Biochemist: The target is a phage integrase N-terminal SAM-like domain-containing protein from Bacillales: MYGRKHGVFSIQLEEVNISTKKKSFEKSGTPIPQALEIVYQQMRIAGNRIRTIESYDYIINQFLKFNKLEFVEGITVESMYSYLDFINVSHQTKLIRLKSIKAVLCKFHNNG

The starting design is a 66-residue minibinder: MNEEDDLEVLSEEAQKRFMRYLKKMQKKVKKLIAGNPNPSNLELVLFLIDELEKFLERELAEEKEQ

Backbone model:
């Protein structure tokens, strides 16, 4: 568990400053590539394998590309509906994709 | 279980059931945001995903009982 113990002070100072600036000042929103990089770093620190991160990246980018989304704030119920209406895959595949998308979006929400 | 399973591979009926449920949840989400200043866009999407997972898990469980 990163951040639970010692030796984190200098790293967290930099990240805290960046995160604080994002919250109330951005009118155009948070760029998705920047938000994703933070999520991927969190996954690496948590011990996720590179293959797992690549799988999440593939799945989330399918969703994002379909809707041509540039900012986290553009992720809406409408964008999810459009994506799910477009894909015609098995229920098992839908469930796998939704679980992966949920994991990334939860991190976006928590980081925001 | 029967020969019509090949036709079900096209998933037309299963897709229609999914889309009916998705529309039902979309209506539920619209009620949550109508005039209410509360959930963020991400919170609404996460709620929708949770409900869709419940539906898909039920459908998959029923498919295994066949």
């Amino acid at each position: 568990m990163y951040g639970r113990k010692h030796g984190v002070f200098s790293i967290q100072l930099e990240e805290v400053n960046i995160s604080t600036k994002k919250k109330s000042f951005e009118k155009s929103g948070t760029p998705i590539p920047q938000a994703l990089e933070i999520v991927y770093q969190q996954m690496r620190i948590a011990g996720n394998r590179i293959r797992t991160i690549e799988s999440y990246d593939y799945i989330i980018n399918q969703f994002l590309k379909f809707n041509k989304l540039e900012f986290v704030e553009g992720i809406t119920v409408e964008s999810m509906y459009s994506y799910l209406d477009f894909i015609n895959v098995s229920h098992q595949t839908k469930l796998i994709r939704l679980k992966s998308i949920k994991a990334v979006l939860c991190k976006f929400h928590n980081n925001g | 279980m029967n020969e019509e399973d090949d036709l079900e591979v096209l998933s037309e009926e299963a897709q229609k059931r999914f889309m009916r449920y998705l529309k039902k949840m979309q209506k539920k989400v619209k009620k949550l945001i109508a005039g209410n200043p509360n959930p963020s866009n991400l919170e609404l999407v996460l709620f929708l995903i949770d409900e869709l997972e419940k539906f898909l898990e039920r459908e998959l469980a029923e498919e295994k009982e066949q």

Where do they meet?

Structural biologist: On a mostly helical site. Binder helix 1 lies against target V77, Y81, L84 and K94. Helix 2 follows a hydrophobic strip that includes target M80, L95, L98 and L105, bordered by H91, K99, K102 and H109. All structures and binding outcomes here are computed, not measured.

Biochemist: Each step is compared with the parent sequence, the best design so far. What does Q26Y do?

Structural biologist: It is predicted to strengthen binding, and joins the parent sequence. In helix 1, Q26 rests only on target Y81, whereas tyrosine also reaches V77 and E78. Binder V45 and L48 gain contacts with target M80 and V77, respectively. Engaging more of this patch than Y81 alone probably helps.

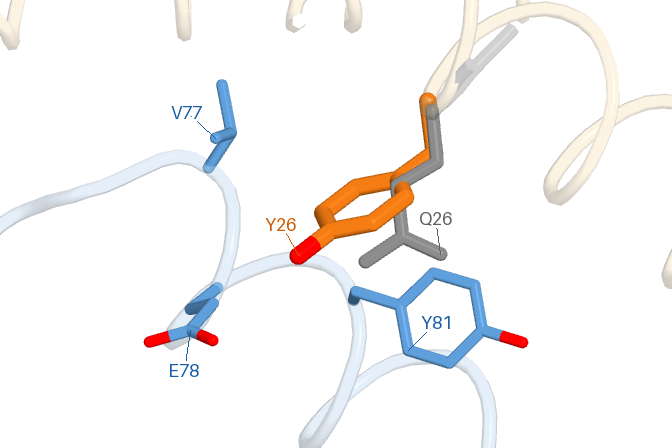
Q26Y, with the old side chain gray, the new one orange, and target V77, E78 and Y81 blue. In every panel, a dashed line is a polar contact in that particular model; the text follows the consensus of the predictions, so the two can differ.

Biochemist: What about Y26T/N41S?

Structural biologist: The pair is predicted to be neutral, so it is not kept. Threonine retains target V77 and Y81 but not E78. In helix 2, S41 hydrogen bonds to the target backbone at I75, where N41 uses E73. Either small polar side chain seems able to find a backbone partner.

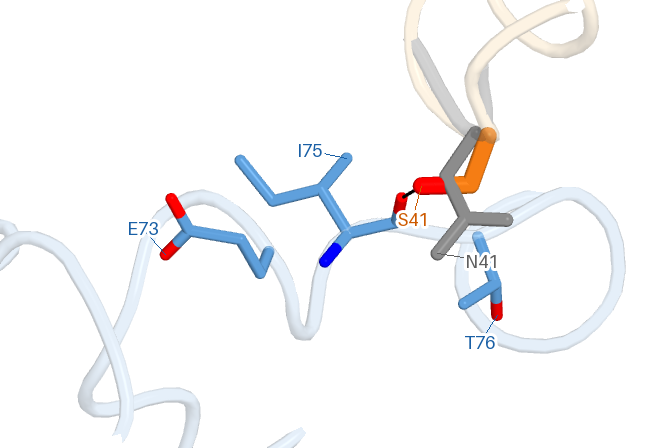
N41S beside target E73, I75 and T76.

Biochemist: And L7I?

Structural biologist: Predicted binding is about the same, and leucine stays. This loop residue has no steady target contact, and isoleucine only grazes target N88 and V89.

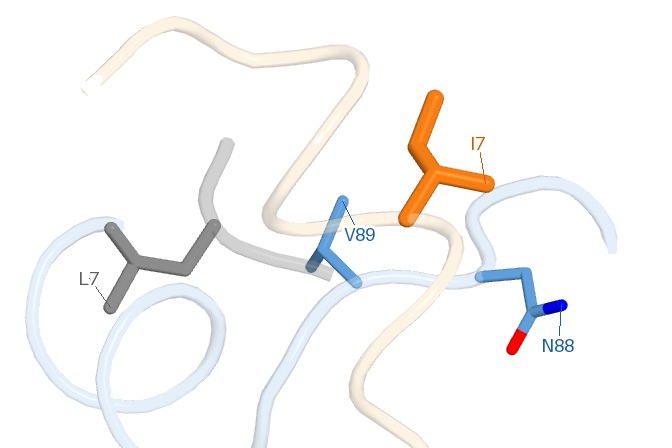
L7I near target N88 and V89, with the old binder overlaid on the new pose.

Biochemist: How does E3F/K23A fare?

Structural biologist: It is computed to be neutral and is set aside. Loop position 3 makes no lasting contact with either side chain. Alanine gives up most of K23's contact with target Y81, which suggests that contact contributes little.

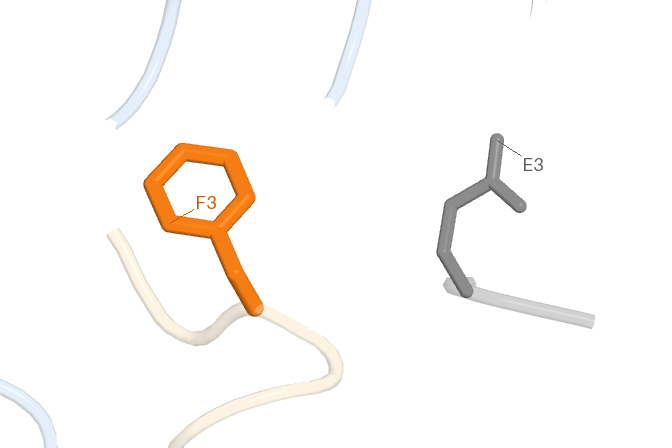
E3F, with the old binder overlaid on the new pose and no target residue close enough to draw.

Biochemist: What happens with L22V/K23R?

Structural biologist: Predicted binding hardly changes, so the parent sequence stands. Valine still meets target Y81 and L84, and arginine lies against Y81 as lysine does. Binder Q15 adds hydrogen bonds to the target backbone at L84 and I87, without a net benefit.

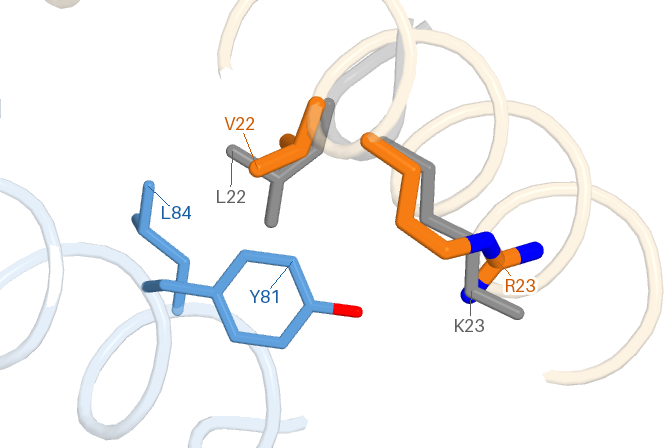
L22V/K23R beside target Y81 and L84.

Biochemist: And E8V/M19N?

Structural biologist: This step is predicted to be neutral and is not adopted. Loop position 8 loses its glancing contact with target V89 and S90. In helix 1, asparagine only brushes target D85, where methionine sits against it. Binder L22 picks up D85, perhaps compensating, while some helix 2 contacts lapse.

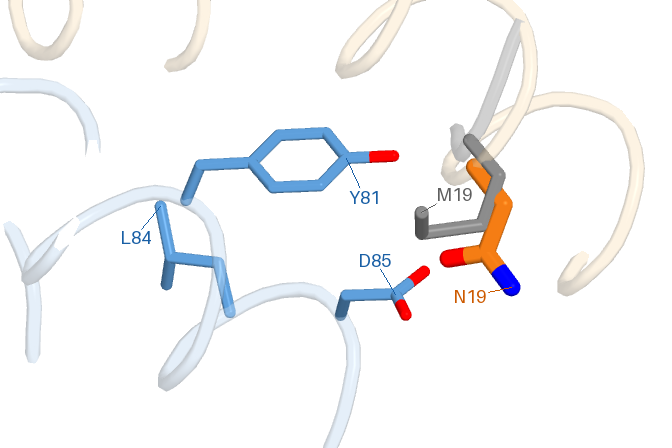
M19N with target Y81, L84 and D85.

Biochemist: What does L48I do?

Structural biologist: It is predicted to weaken binding, so leucine remains. From helix 2, L48 touches target V77 and M80, but isoleucine keeps only V77. Binder V45 also loses target M80, and binder V29 loses target V77, though contacts appear elsewhere. Branching nearer the backbone may spoil the fit around this hydrophobic patch.

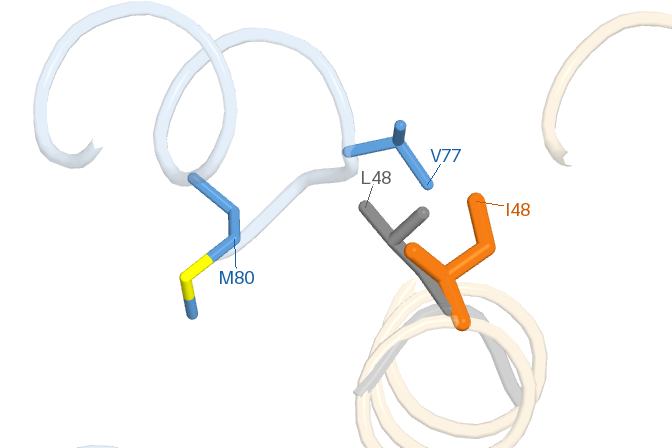
L48I beside target V77 and M80.

Biochemist: How about E53I/L60V?

Structural biologist: The pair is computed to be favorable, and both enter the parent sequence. In helix 2, E53 touches target L95 and forms a salt bridge with K102. Isoleucine gives up that bridge and lies against target L95, L98 and K99. V60 keeps leucine's partners, target H91 and Q92. A nonpolar side chain at 53 plausibly suits two leucines and a lysine's hydrocarbon stem, but neither substitution is tested alone.

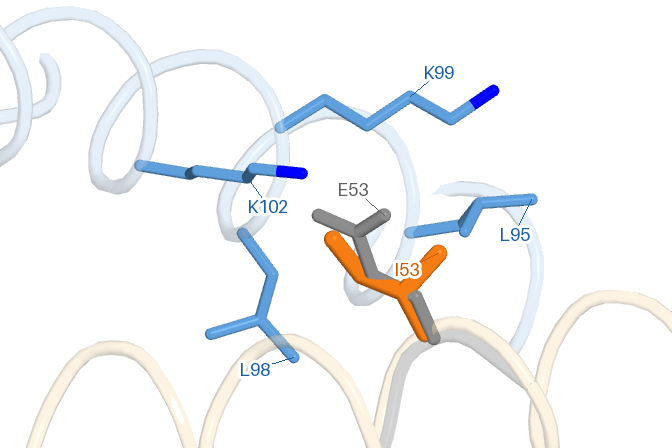
E53I with target L95, L98, K99 and K102.

Biochemist: What comes of E8H/L46Q?

Structural biologist: Predicted binding stays level, and neither is retained. H8 loses the glutamate's faint contacts. In helix 2, L46 lies against target K102, L105 and C106; glutamine keeps C106 and hydrogen bonds to the L105 backbone. That bond may offset the lost nonpolar contact.

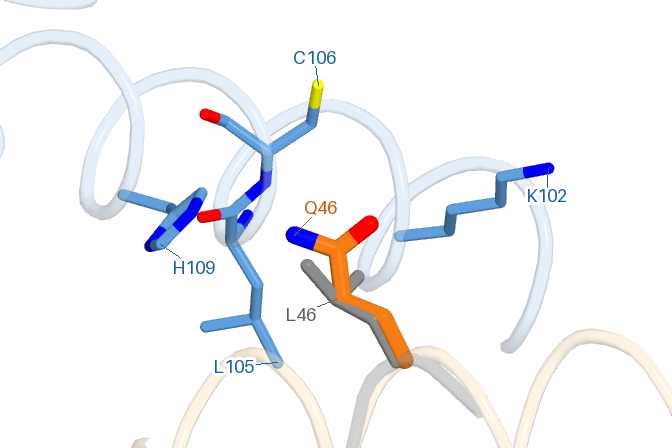
L46Q with target K102, L105, C106 and H109.

Biochemist: And L10A/A14V?

Structural biologist: It is predicted to be neutral, leaving the parent sequence unchanged. Loop position 10 trades target S90 and H91 for V89 and a backbone-to-backbone hydrogen bond with N88. In helix 1, V14 keeps alanine's backbone hydrogen bond to target H91 and also leans on that residue, so the changes may balance.

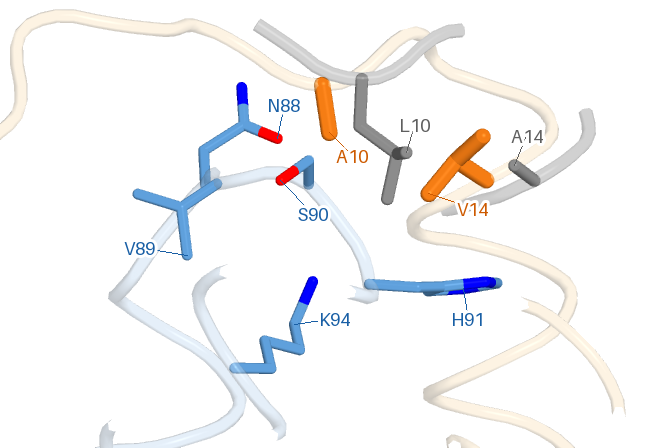
L10A/A14V with target N88, V89, S90, H91 and K94.

Biochemist: What about K30H/L56F?

Structural biologist: That design is predicted to bind far worse and is dropped. Histidine loses K30's salt bridge from helix 1 to target E78. In helix 2, F56 keeps leucine's partners, target H91, K94 and L95, and adds L98. However, binder A14 loses its hydrogen bond to target H91, and binder F18 loses target K94. The ring may crowd its neighbors, though either substitution could be responsible.

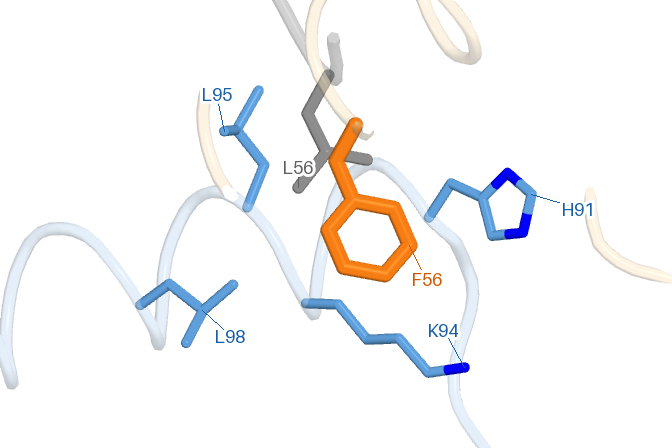
L56F among target H91, K94, L95 and L98.

Biochemist: How does F18L fare?

Structural biologist: It is predicted to be strongly deleterious, so phenylalanine stays. From helix 1, F18 spans target L84 and K94, while leucine meets H91 and K94 and leaves L84. Binder K30's salt bridge and binder V45's contact with target M80 also disappear. The broad ring probably fills a space that helps seat both helices.

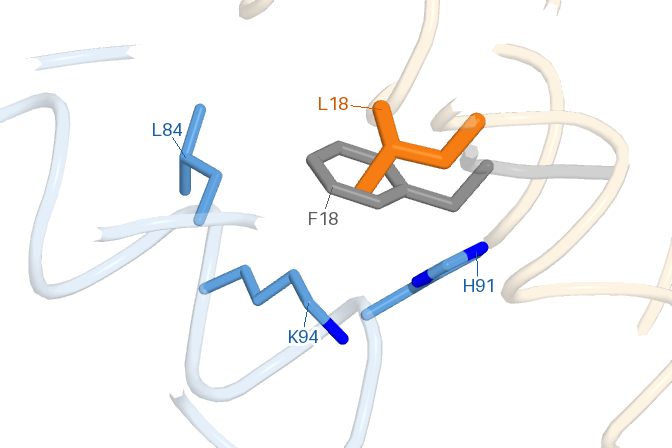
F18L with target L84, H91 and K94.

Biochemist: And I49Y?

Structural biologist: Predicted binding is much weaker, and isoleucine is retained. I49, in helix 2, sits against target M80 and L98. Tyrosine additionally reaches target I101 and K102, but binder A14, K30 and V45 lose their links to target H91, E78 and M80, respectively. Fitting so large a ring here may shift the whole binder.

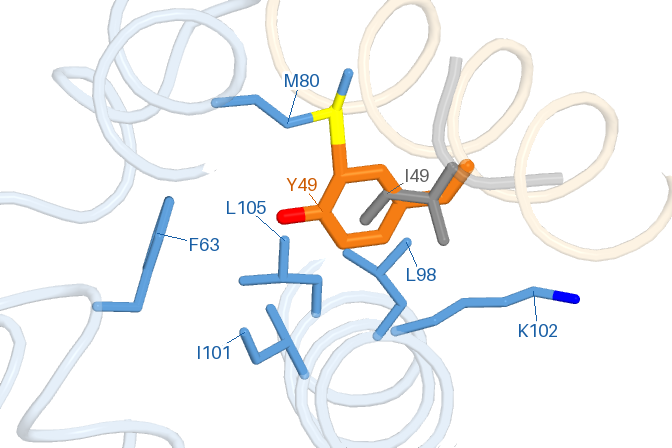
I49Y among target F63, M80, L98, I101, K102 and L105.

Biochemist: What does I53L do?

Structural biologist: It is computed to be neutral, so I53 stays. Leucine keeps target L98 and K99 while losing L95. This position seems to accept either aliphatic shape, unlike position 48.

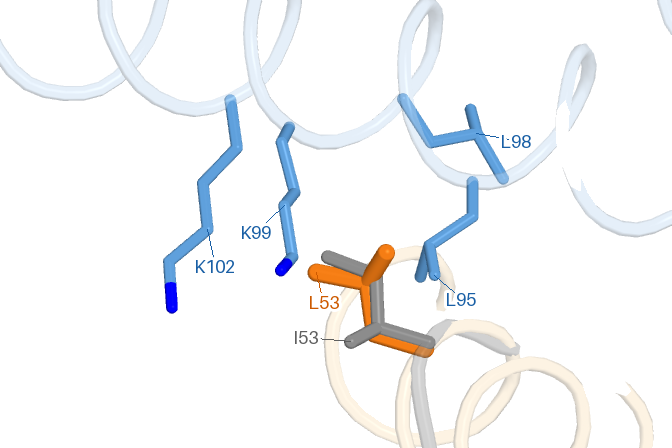
I53L with target L95, L98, K99 and K102.

Biochemist: What happens with L46F/L56R?

Structural biologist: The pair is computed to be highly unfavorable and is discarded. F46 keeps target L105 and C106 and exchanges K102 for H109. R56 hydrogen bonds to target H91 but loses K94, and binder A14, E59 and V60 lose contacts at target H91 or Q92. A long, positive side chain may fit poorly beside that lysine. Both larger replacements for L56 accompany large predicted losses, although each comes with a second substitution.

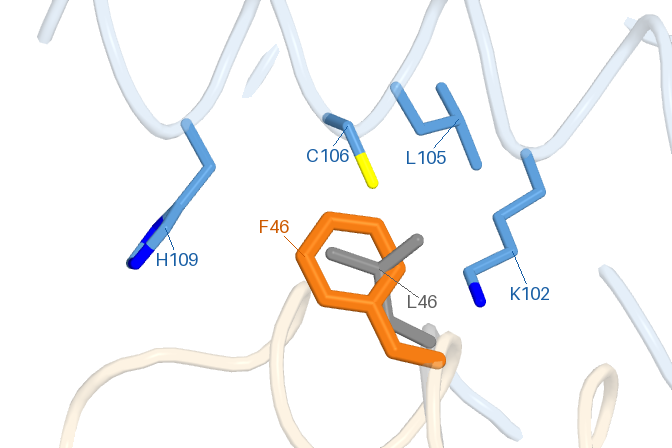
L46F with target K102, L105, C106 and H109.

Biochemist: And L10Q/E43L?

Structural biologist: This step is predicted to be beneficial, and both join the parent sequence. Q10 touches target S90 and H91 just as leucine does, and L43, in helix 2, touches target H109 just as glutamate does. The contacts do not explain the gain or show which substitution matters.

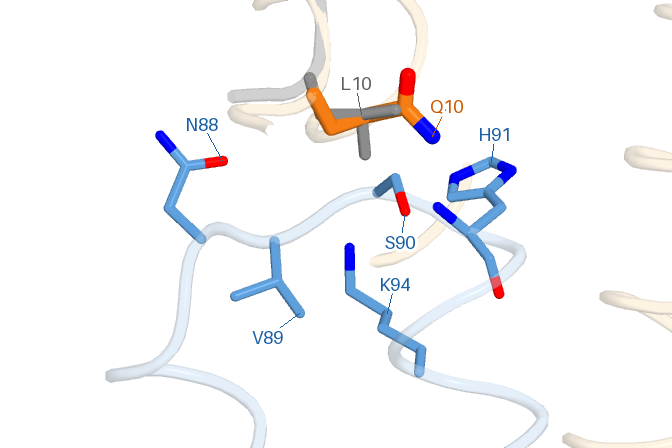
L10Q with target N88, V89, S90, H91 and K94.

Biochemist: How about Y26R/E59Q?

Structural biologist: Predicted binding is similar, so neither is carried forward. Arginine keeps target Y81 and replaces the V77 and E78 contacts with a salt bridge to D85, perhaps an even trade, though binder K30 loses its own bridge. In helix 2, position 59 rests on target H91 with or without its charge.

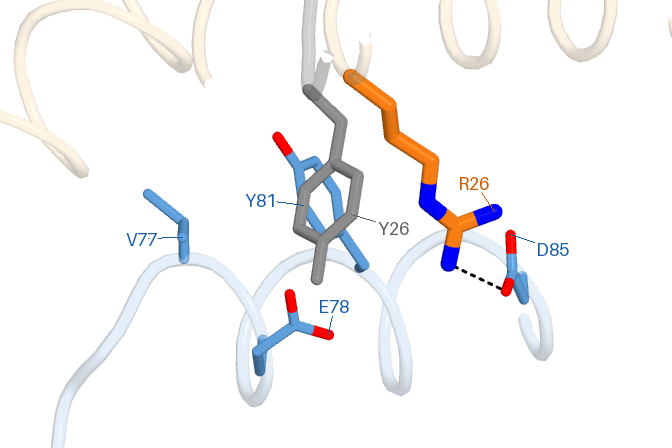
Y26R with target V77, E78, Y81 and D85.

Biochemist: What does N2P/Q10A do?

Structural biologist: It is predicted to be neutral and is not kept. In the loop, proline reaches target Y58, where asparagine has no steady partner. A10 only skims target S90, H91's neighbor, and nearby residues, losing glutamine's firmer contacts, while binder E8 gains a hydrogen bond to target T93. The loop seems able to rearrange at little cost.

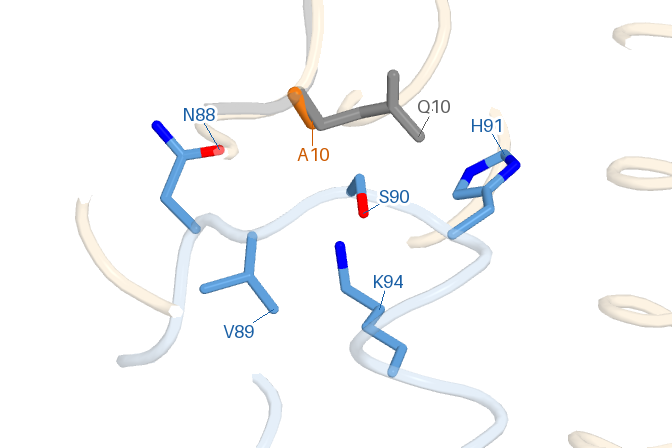
Q10A with target N88, V89, S90, H91 and K94.

Biochemist: Which design is best overall?

Structural biologist: The one carrying L10Q/Q26Y/E43L/E53I/L60V. It is predicted to bind far better than the start, with a confidently modelled interface: MNEEDDLEVQSEEAQKRFMRYLKKMYKKVKKLIAGNPNPSNLLLVLFLIDELIKFLEREVAEEKEQ

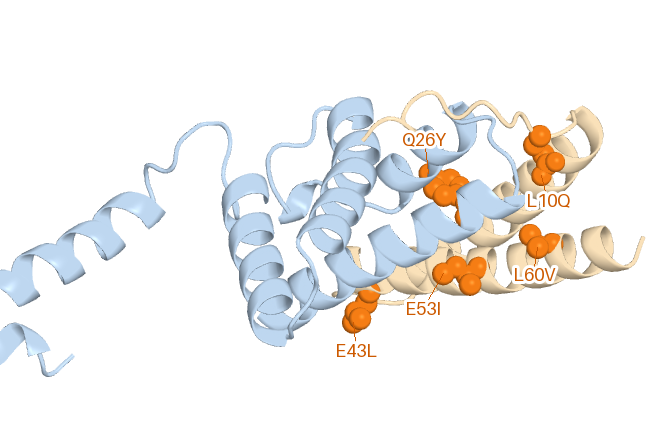
The final complex, with the target pale blue, the binder pale orange, and side chains that differ from the start as orange spheres.

Biochemist: So what does this target want from a binder?

Structural biologist: The predictions favor a closely fitted hydrophobic face: aromatic F18 against target L84 and K94, L48 against target M80, I49 against target L98, and probably L56 among target H91, K94 and L95. Position 53 takes isoleucine or leucine, apparently in preference to glutamate. Position 26 does best reaching beyond target Y81, as tyrosine does; threonine and arginine hold up in paired substitutions.

Around that core, the best design has salt bridges from binder K30, D50 and E57 to target E78, K102 and K99, respectively, though none is tested alone. Q10 and L43 are favored as a pair, while the other loop substitutions come with little predicted change.

The predictions argue against leucine at 18, isoleucine at 48, tyrosine at 49 and, less certainly, bulky or positive residues at 56. In the core, they favor side chains that fit without displacing their neighbors over those that simply touch more of the target.